The target is a predicted transcriptional regulator from Methylobacterium. The site spans a helix with exposed hydrophobic side chains, the loop and strand that follow it, and a neighboring patch from later in the chain.

Target sequence: MRTVTIGVSGIAEVQSRLSAAFHGEPQGAFISFASVELLWTVMTPQRWELLRALVGRDPLPLTALADVLGRDSDSVRADIDALRKAGIIESGSHDRISFPFDSVHVDFTMGRAA

The starting design is a 74-residue minibinder: MSEKARRIFKRFLESYGFSSTEEFLEALEKLGVNAERLKEAGLIINGSILENEEDAEKYVEFLRKNYEKVKKNQ

Backbone model:
Amino acid sequence: MRTVTIGVSGIAEVQSRLSAAFHGEPQGAFISFASVELLWTVMTPQRWELLRALVGRDPLPLTALADVLGRDSDSVRADIDALRKAGIIESGSHDRISFPFDSVHVDFTMGRAA
Amino acid sequence: MSEKARRIFKRFLESYGFSSTEEFLEALEKLGVNAERLKEAGLIINGSILENEEDAEKYVEFLRKNYEKVKKNQ
């Protein structure tokens, strides 16, 4: 079972994880956003549903994904483009969409506003 | 990731003669670094982390330092 943690990390925290990984220490899988605001901007409700449809599945074509979601292909394509630019999903051979994880753990902390 | 941040990362790769992130990862593998573990920990540019030029420059400098350290241990 492969779990990815989606959350908020500063660059120093990301560098700490990378430093440990350079030394061979397992760190788990992370998709990190610089802020809660950015996370909410990128991960809309429809994009969360899209990501959920990919969890635990082999890569699939965009048209199949649109059918599963009951959504228009152009709308799904726009969300795929946004998620790919954010580094969350990949496109493989034959335009198949890949999210190679069995579960998603969401983790972030909101501190006092400045 | 901003256009400027992408350009900064591209220049970093080019300064070592790499044409892609995959070439950088392959070079690390040859030096004994587990590239897949680095990718999972966030090595591949996550556009959400590199929003501005300053963070991109810090990230590239961090990568340069670690790469040079690994090369020296050969």
């Amino acid at each position: 079972m492969r779990t990815v943690t989606i959350g908020v990390s500063g660059i120093a925290e990301v560098q700490s994880r990378l430093s440990a990984a350079f030394h061979g220490e397992p760190q788990g899988a992370f998709i990190s956003f610089a802020s809660v605001e950015l996370l909410w901007t990128v991960m809309t409700p429809q994009r969360w549903e899209l990501l959920r449809a990919l969890v635990g599945r082999d890569p699939l074509p965009l048209t199949a994904l649109a059918d599963v979601l009951g959504r228009d292909s152009d709308s799904v394509r726009a969300d795929i483009d946004a998620l790919r630019k954010a580094g969350i999903i990949e496109s493989g051979s034959h335009d198949r969409i890949s999210f190679p994880f069995d579960s998603v753990h969401v983790d972030f902390t909101m501190g006092r506003a400045a | 990731m901003s256009e400027k941040a992408r350009r900064i990362f591209k220049r970093f790769l080019e300064s070592y003669g790499f044409s892609s992130t995959e070439e950088f990862l392959e070079a690390l593998e040859k030096l004994g670094v587990n590239a897949e573990r680095l990718k999972e920990a966030g090595l591949i540019i996550n556009g959400s982390i590199l929003e501005n030029e300053e963070d991109a420059e810090k990230y590239v400098e961090f990568l340069r330092k670690n790469y040079e350290k690994v090369k020296k241990n050969q």

At the outset, binder Leu28, Val33, Leu38 and Asn66 gather around target Phe22, binder Tyr59 and Phe62 lie along the same target helix, and binder Glu40 and Ile49 meet the strand. Each step makes substitutions in the incumbent, the best binder so far. All structures and effects on binding are computed estimates that have not been tested by experiment.

## Step 1: Position 46

What does Asn46Ser do? Predicted binding is unchanged, so the starting design remains the incumbent. Asparagine only grazes target Ile31, Ser32 and Ala86, and the smaller serine still brushes the last two. Binder Ala41 gains a backbone hydrogen bond to target Arg17, without evident benefit.

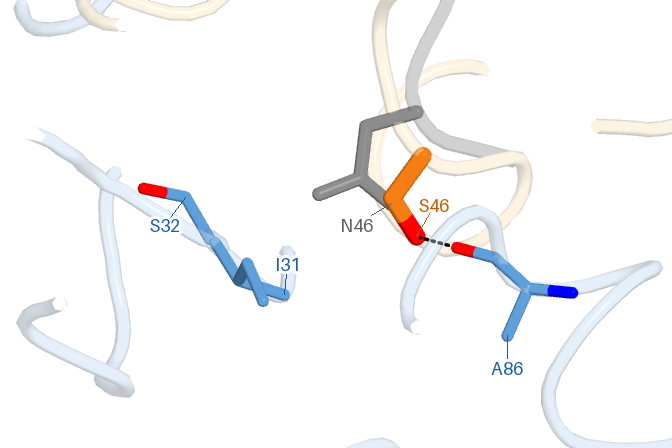
Asn46Ser near target Ile31, Ser32 and Ala86, with the old side chain gray, the new one orange and target residues blue. Dashes in these pictures mark polar contacts in a single prediction; a bond that most other predictions lack is treated as absent in the text.

## Step 2: Position 49

How does Ile49Leu fare? It is predicted to be tolerated, but is not kept. Isoleucine rests against target Val14, Ser32 and Phe33, whereas the differently branched leucine retains only Ser32. New packing between binder Leu43 and target Leu18 may offset the loss.

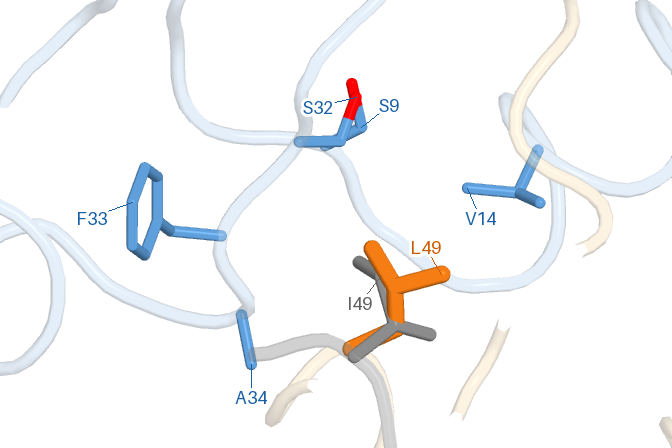
Ile49Leu beside target Val14, Ser32 and Phe33.

## Step 3: Positions 37, 43 and 48

What comes of Arg37Gln+Leu43Phe+Ser48Ala? Predicted binding stays about the same, and the incumbent stands. Gln37 keeps arginine's contact with target Pro26 but loses its hydrogen bond to the Gly24 backbone. Phe43, like leucine, hardly reaches target Leu18. Ala48 gives up serine's packing on target Phe33 and Leu38 and its backbone hydrogen bond with Ala34, suggesting that these contacts are dispensable.

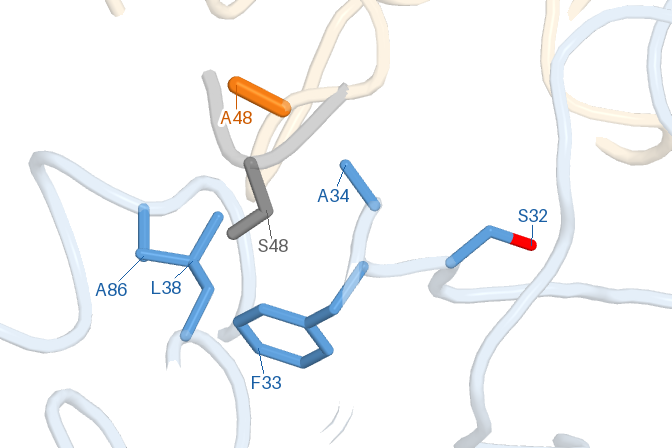
Ser48Ala with target Phe33, Ala34 and Leu38.

## Step 4: Positions 38 and 62

What is the effect of Leu38Pro+Phe62Gln? The pair is predicted to impair binding severely and is discarded. Binder Leu38 had covered target Ala21 and Phe22, and Phe62 had lain across target Gln15, Leu18 and Ser19; now the binder cannot be placed reliably. Proline may disrupt its helix and glutamine removes an aromatic surface, but this step cannot separate their effects.

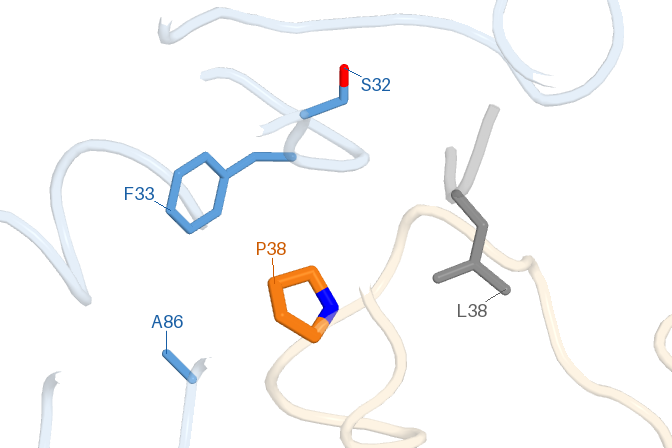
Leu38Pro, with the old binder overlaid on the new pose, and target Ser32, Phe33 and Ala86.

## Step 5: Positions 46 and 47

Where does Asn46Gln+Gly47Trp lead? It leaves predicted binding unchanged and is set aside. The original residues skim the target around Ala86, and neither replacement makes a lasting contact. Even tryptophan's large ring apparently adds nothing without a surface to rest on.

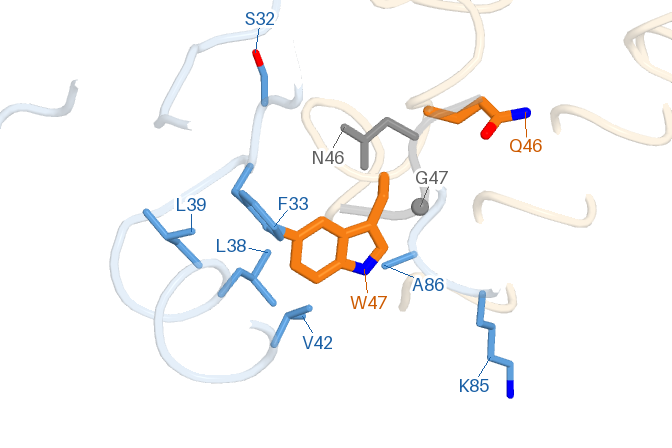
Asn46Gln+Gly47Trp near target Ser32, Phe33, Lys85 and Ala86.

## Step 6: Position 40

What does Glu40Asp do? Predicted binding is improved, and this design becomes the incumbent. Aspartate preserves glutamate's salt bridge with target Arg2, its packing on Ala29 and its backbone hydrogen bond with Phe30, while binder Ala41 gains contact with target Leu18. The shorter acid may hold the same interactions with less flexibility to surrender, though the contacts alone do not establish why it is favored.

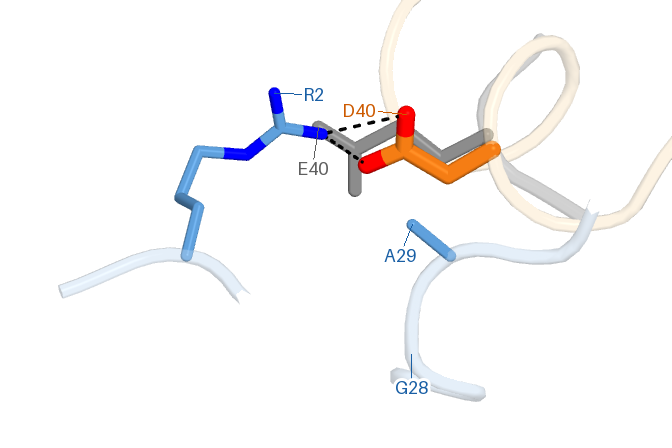
Glu40Asp beside target Arg2, Gly28 and Ala29.

## Step 7: Position 62

How does the design respond to Phe62Ala? The substitution is predicted to be tolerated, though it is not adopted. Alanine keeps the ring's contact with target Gln15 but not those with Leu18 and Ser19. Binder Leu43, Lys58 and Tyr59 pick up packing along that target helix, which may compensate.

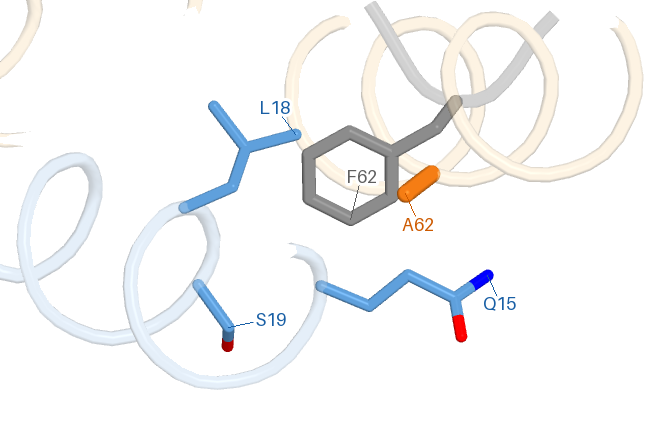
Phe62Ala facing target Gln15, Leu18 and Ser19.

## Step 8: Position 28

What happens with Leu28Ala? Predicted binding is unchanged, and so is the incumbent. Leucine touches target Phe22, while alanine has no steady partner on the target. The other binder residues around that ring probably cover it well enough.

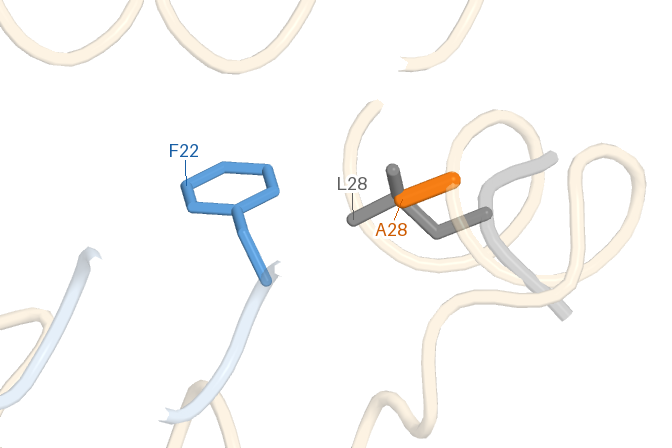
Leu28Ala near target Phe22.

## Step 9: Positions 45 and 66

How does Ile45Gln+Asn66Glu fare? The pair is expected to help, and both substitutions are carried forward. Isoleucine scarcely meets target Gly87, whereas glutamine packs against it and hydrogen bonds to its backbone. Glu66 rests on target Phe22 as asparagine did, and binder Ser48 and Glu51 lose contact with target Leu38. An amide suits exposed backbone, making Gln45 a plausible contributor, but the two changes are not tested apart.

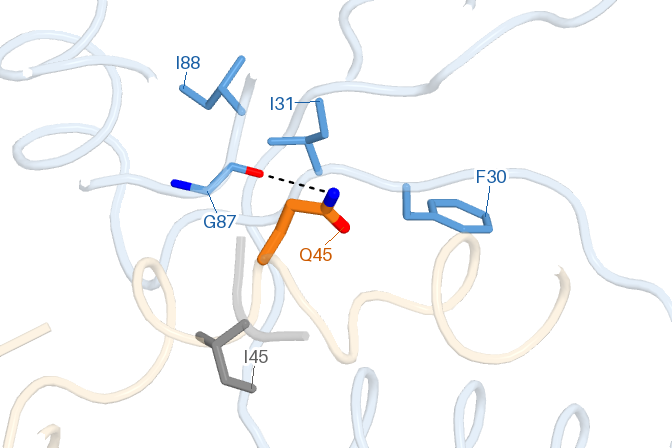
Ile45Gln with target Phe30, Ile31, Gly87 and Ile88.

## Step 10: Positions 21, 47 and 48

What comes of Thr21Ala+Gly47Ala+Ser48Ala? The combination is predicted to improve binding and yields a new incumbent. Positions 21 and 47 have no stable target contact before or after. Ala48 packs against target Ala86, replacing serine's contact with Phe33 and hydrogen bonds to the Ala34 and Ala86 backbones.

Meanwhile, binder Lys39 forms a salt bridge with target Glu90, and binder Gln45 now hydrogen bonds to the backbones of target Ser32 and Ala86. Alanine favors helices and may settle the binder into this arrangement, although no single substitution can take the credit.

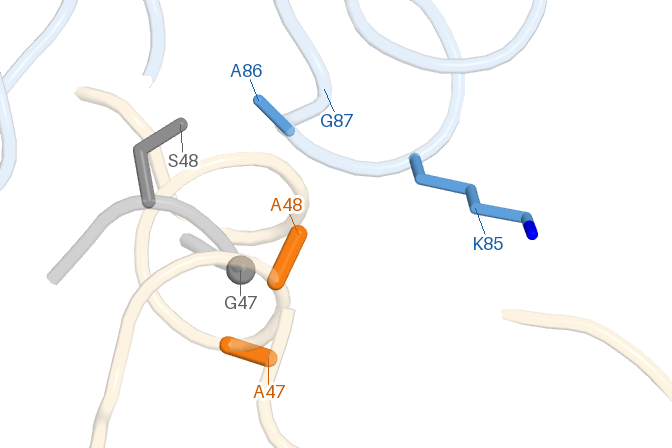
Gly47Ala+Ser48Ala, with the old binder overlaid on the new pose, near target Lys85, Ala86 and Gly87.

## Step 11: Position 38

What is the effect of Leu38Lys? Predicted binding is greatly reduced, so leucine stays. Binder Leu38 sits against target Ala21 and Phe22, and with lysine there the modeled complex becomes uncertain. The likely cause is the cost of burying a charge against nonpolar side chains that offer it no partner.

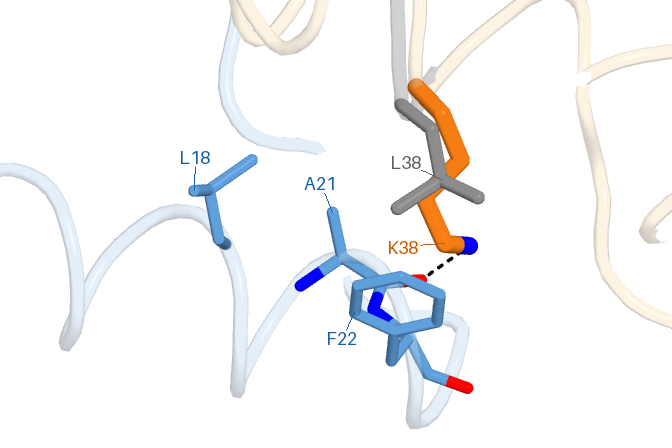
Leu38Lys with target Leu18, Ala21 and Phe22.

## Step 12: Positions 41, 45 and 48

Where does Ala41Trp+Gln45Lys+Ala48Asn lead? It is predicted to be highly damaging and is dropped. In the incumbent, Ala41 fits against target Arg17, Ala48 against target Ala86, and Gln45 bonds to target backbone. The variant has no dependable bound arrangement. Crowding by tryptophan or loss of the glutamine amide could be responsible, but the blame cannot be assigned.

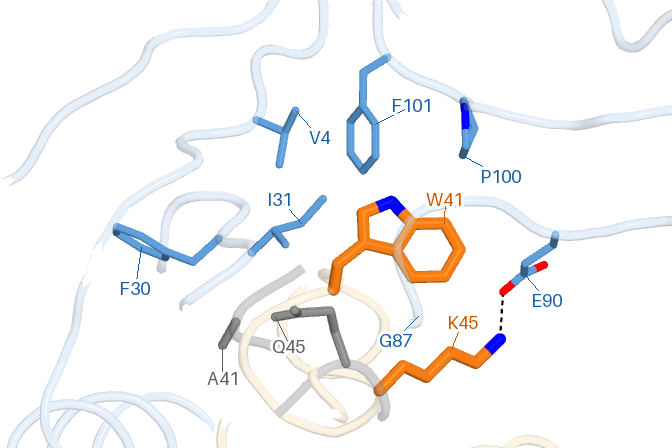
Ala41Trp+Gln45Lys, with the old binder overlaid on the new pose, near target Phe30, Ile31, Gly87 and Glu90.

## Step 13: Position 45

What does Gln45Leu do? It is expected to hurt binding, and glutamine is retained. Glutamine packs against target Ile31 and Gly87 and hydrogen bonds to the Ser32 and Ala86 backbones; leucine holds none of these contacts. Binder Ala48 also slips off target Ala86. Leucine is similar in size but has no polar tip, so hydrogen bonding seems to matter here.

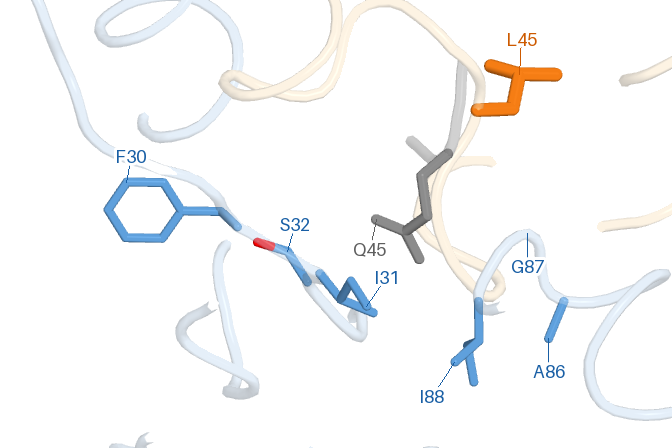
Gln45Leu among target Ile31, Ser32, Ala86 and Gly87.

## Step 14: Position 49

How does the design respond to Ile49Glu? Predicted binding holds level, and the incumbent stays. Glutamate keeps isoleucine's contacts with target Phe33 and Ala86, loses Ser32, and adds a backbone hydrogen bond with Ala34. Its carbon stem may provide the packing while its charge stays near water.

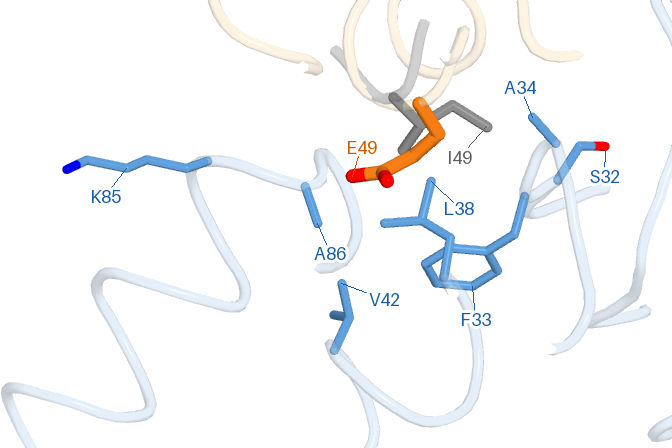
Ile49Glu beside target Ser32, Phe33, Ala34 and Ala86.

## Step 15: Position 37

What happens with Arg37Thr? It is predicted to be tolerated and is not carried forward. Arginine's hydrogen bond to the target Gly24 backbone and its packing on Pro26 give way to a threonine contact with target Ala21. As with glutamine earlier, the hydrogen bond to this loop appears optional.

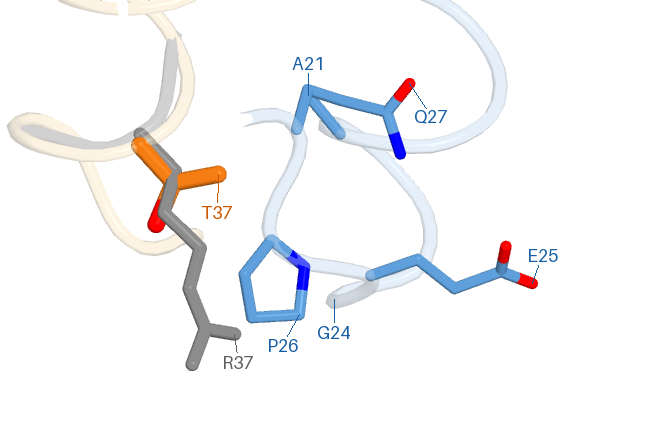
Arg37Thr near target Ala21, Gly24 and Pro26.

## Step 16: Position 45

How does Gln45Glu fare? Predicted binding is sharply reduced, and the substitution is rejected. Glutamate has nearly glutamine's shape, but its side chain cannot donate hydrogen bonds. The bonds to target Ser32 and Ala86 disappear, and the new negative charge lies close to target Glu90, which loses its salt bridge with binder Lys39. Repulsion on top of the lost bonds would explain why glutamate fares worse than leucine.

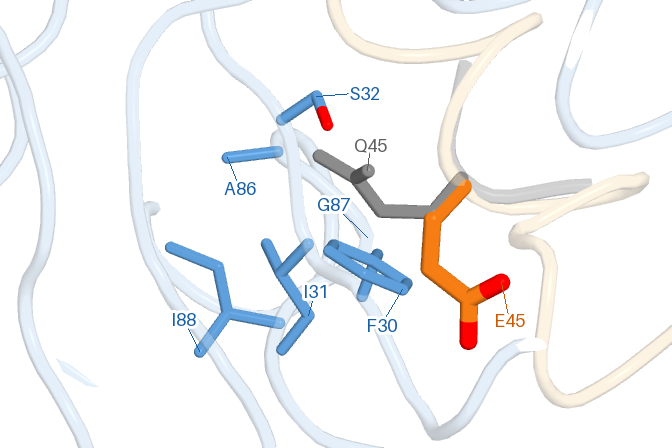
Gln45Glu among target Ile31, Ser32, Ala86 and Gly87.

## Step 17: Positions 41 and 45

What comes of Ala41Gly+Gln45Leu? The pair is expected to hurt binding badly, and neither change is kept. Leu45 again loses glutamine's contacts, and Gly41 only brushes target Arg17, where alanine had packed. Since Gln45Leu alone costs less, glycine seems to add harm, perhaps by removing a well-fitted methyl group and loosening its helix.

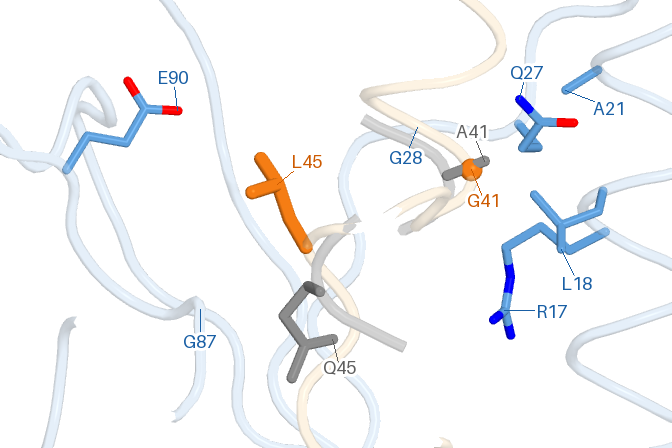
Ala41Gly+Gln45Leu with target Arg17, Leu18, Gln27 and Gly87.

## Step 18: Position 46

What is the effect of Asn46Arg? It is predicted to be advantageous and joins the incumbent. Asparagine by now packs against target Val14; arginine keeps that contact and adds hydrogen bonds to target Ser32 and the Ser9 backbone. Its length and broad, hydrogen-donating tip probably let it span the two. Serine and glutamine brought no gain here, though both were tried in the starting design, glutamine alongside another substitution.

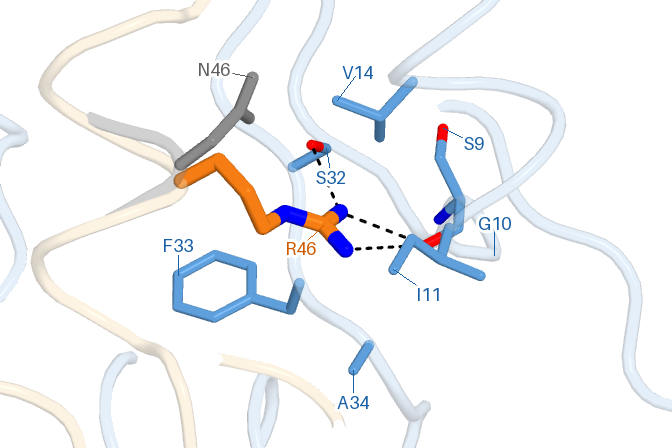
Asn46Arg beside target Ser9, Val14 and Ser32.

## The resulting design

Which design comes out best? It is the one from step 18, carrying Thr21Ala+Glu40Asp+Ile45Gln+Asn46Arg+Gly47Ala+Ser48Ala+Asn66Glu. Its predicted binding is greatly improved over the start, and its interface is modeled with confidence.

Final sequence: MSEKARRIFKRFLESYGFSSAEEFLEALEKLGVNAERLKDAGLIQRAAILENEEDAEKYVEFLRKEYEKVKKNQ

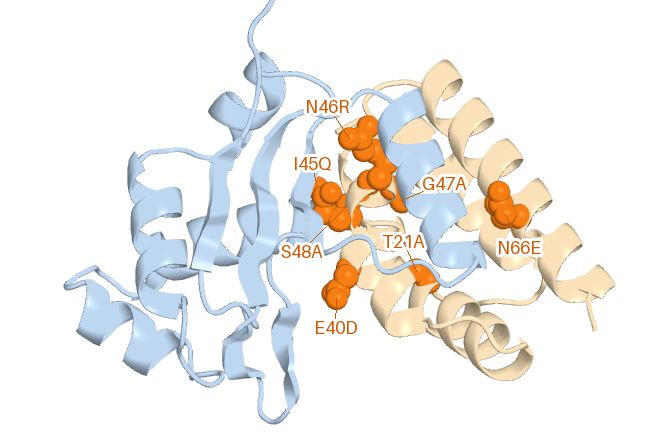
The whole final complex, with the target pale blue, the binder pale orange and side chains that differ from the start as orange spheres.

What does this target want from a binder? The predictions favor hydrophobic cover for the target helix, notably binder Leu38 against target Ala21 and Phe22. Binder Val33 and Leu63 also flank that ring, and Tyr59 covers target Leu18. Alanine appears to suit binder position 41, against target Arg17.

Along the strand and its neighboring patch, they favor well-placed polar groups: a short acid, Asp40, for target Arg2; a neutral amide, Gln45, for the backbones of target Ser32 and Ala86; and a long hydrogen bond donor, Arg46, for target Ser9 and Ser32. Binder Lys39 pairs with target Glu90, and alanines at binder positions 21, 47 and 48 are favored as a group.

Binder positions 28, 37, 49 and 62 each accept some change with little predicted cost. The predictions argue against lysine at binder position 38 and against leucine or, especially, glutamate at 45. Proline at 38 and glycine or tryptophan at 41 are also suspect, though each appears only in combination with other substitutions.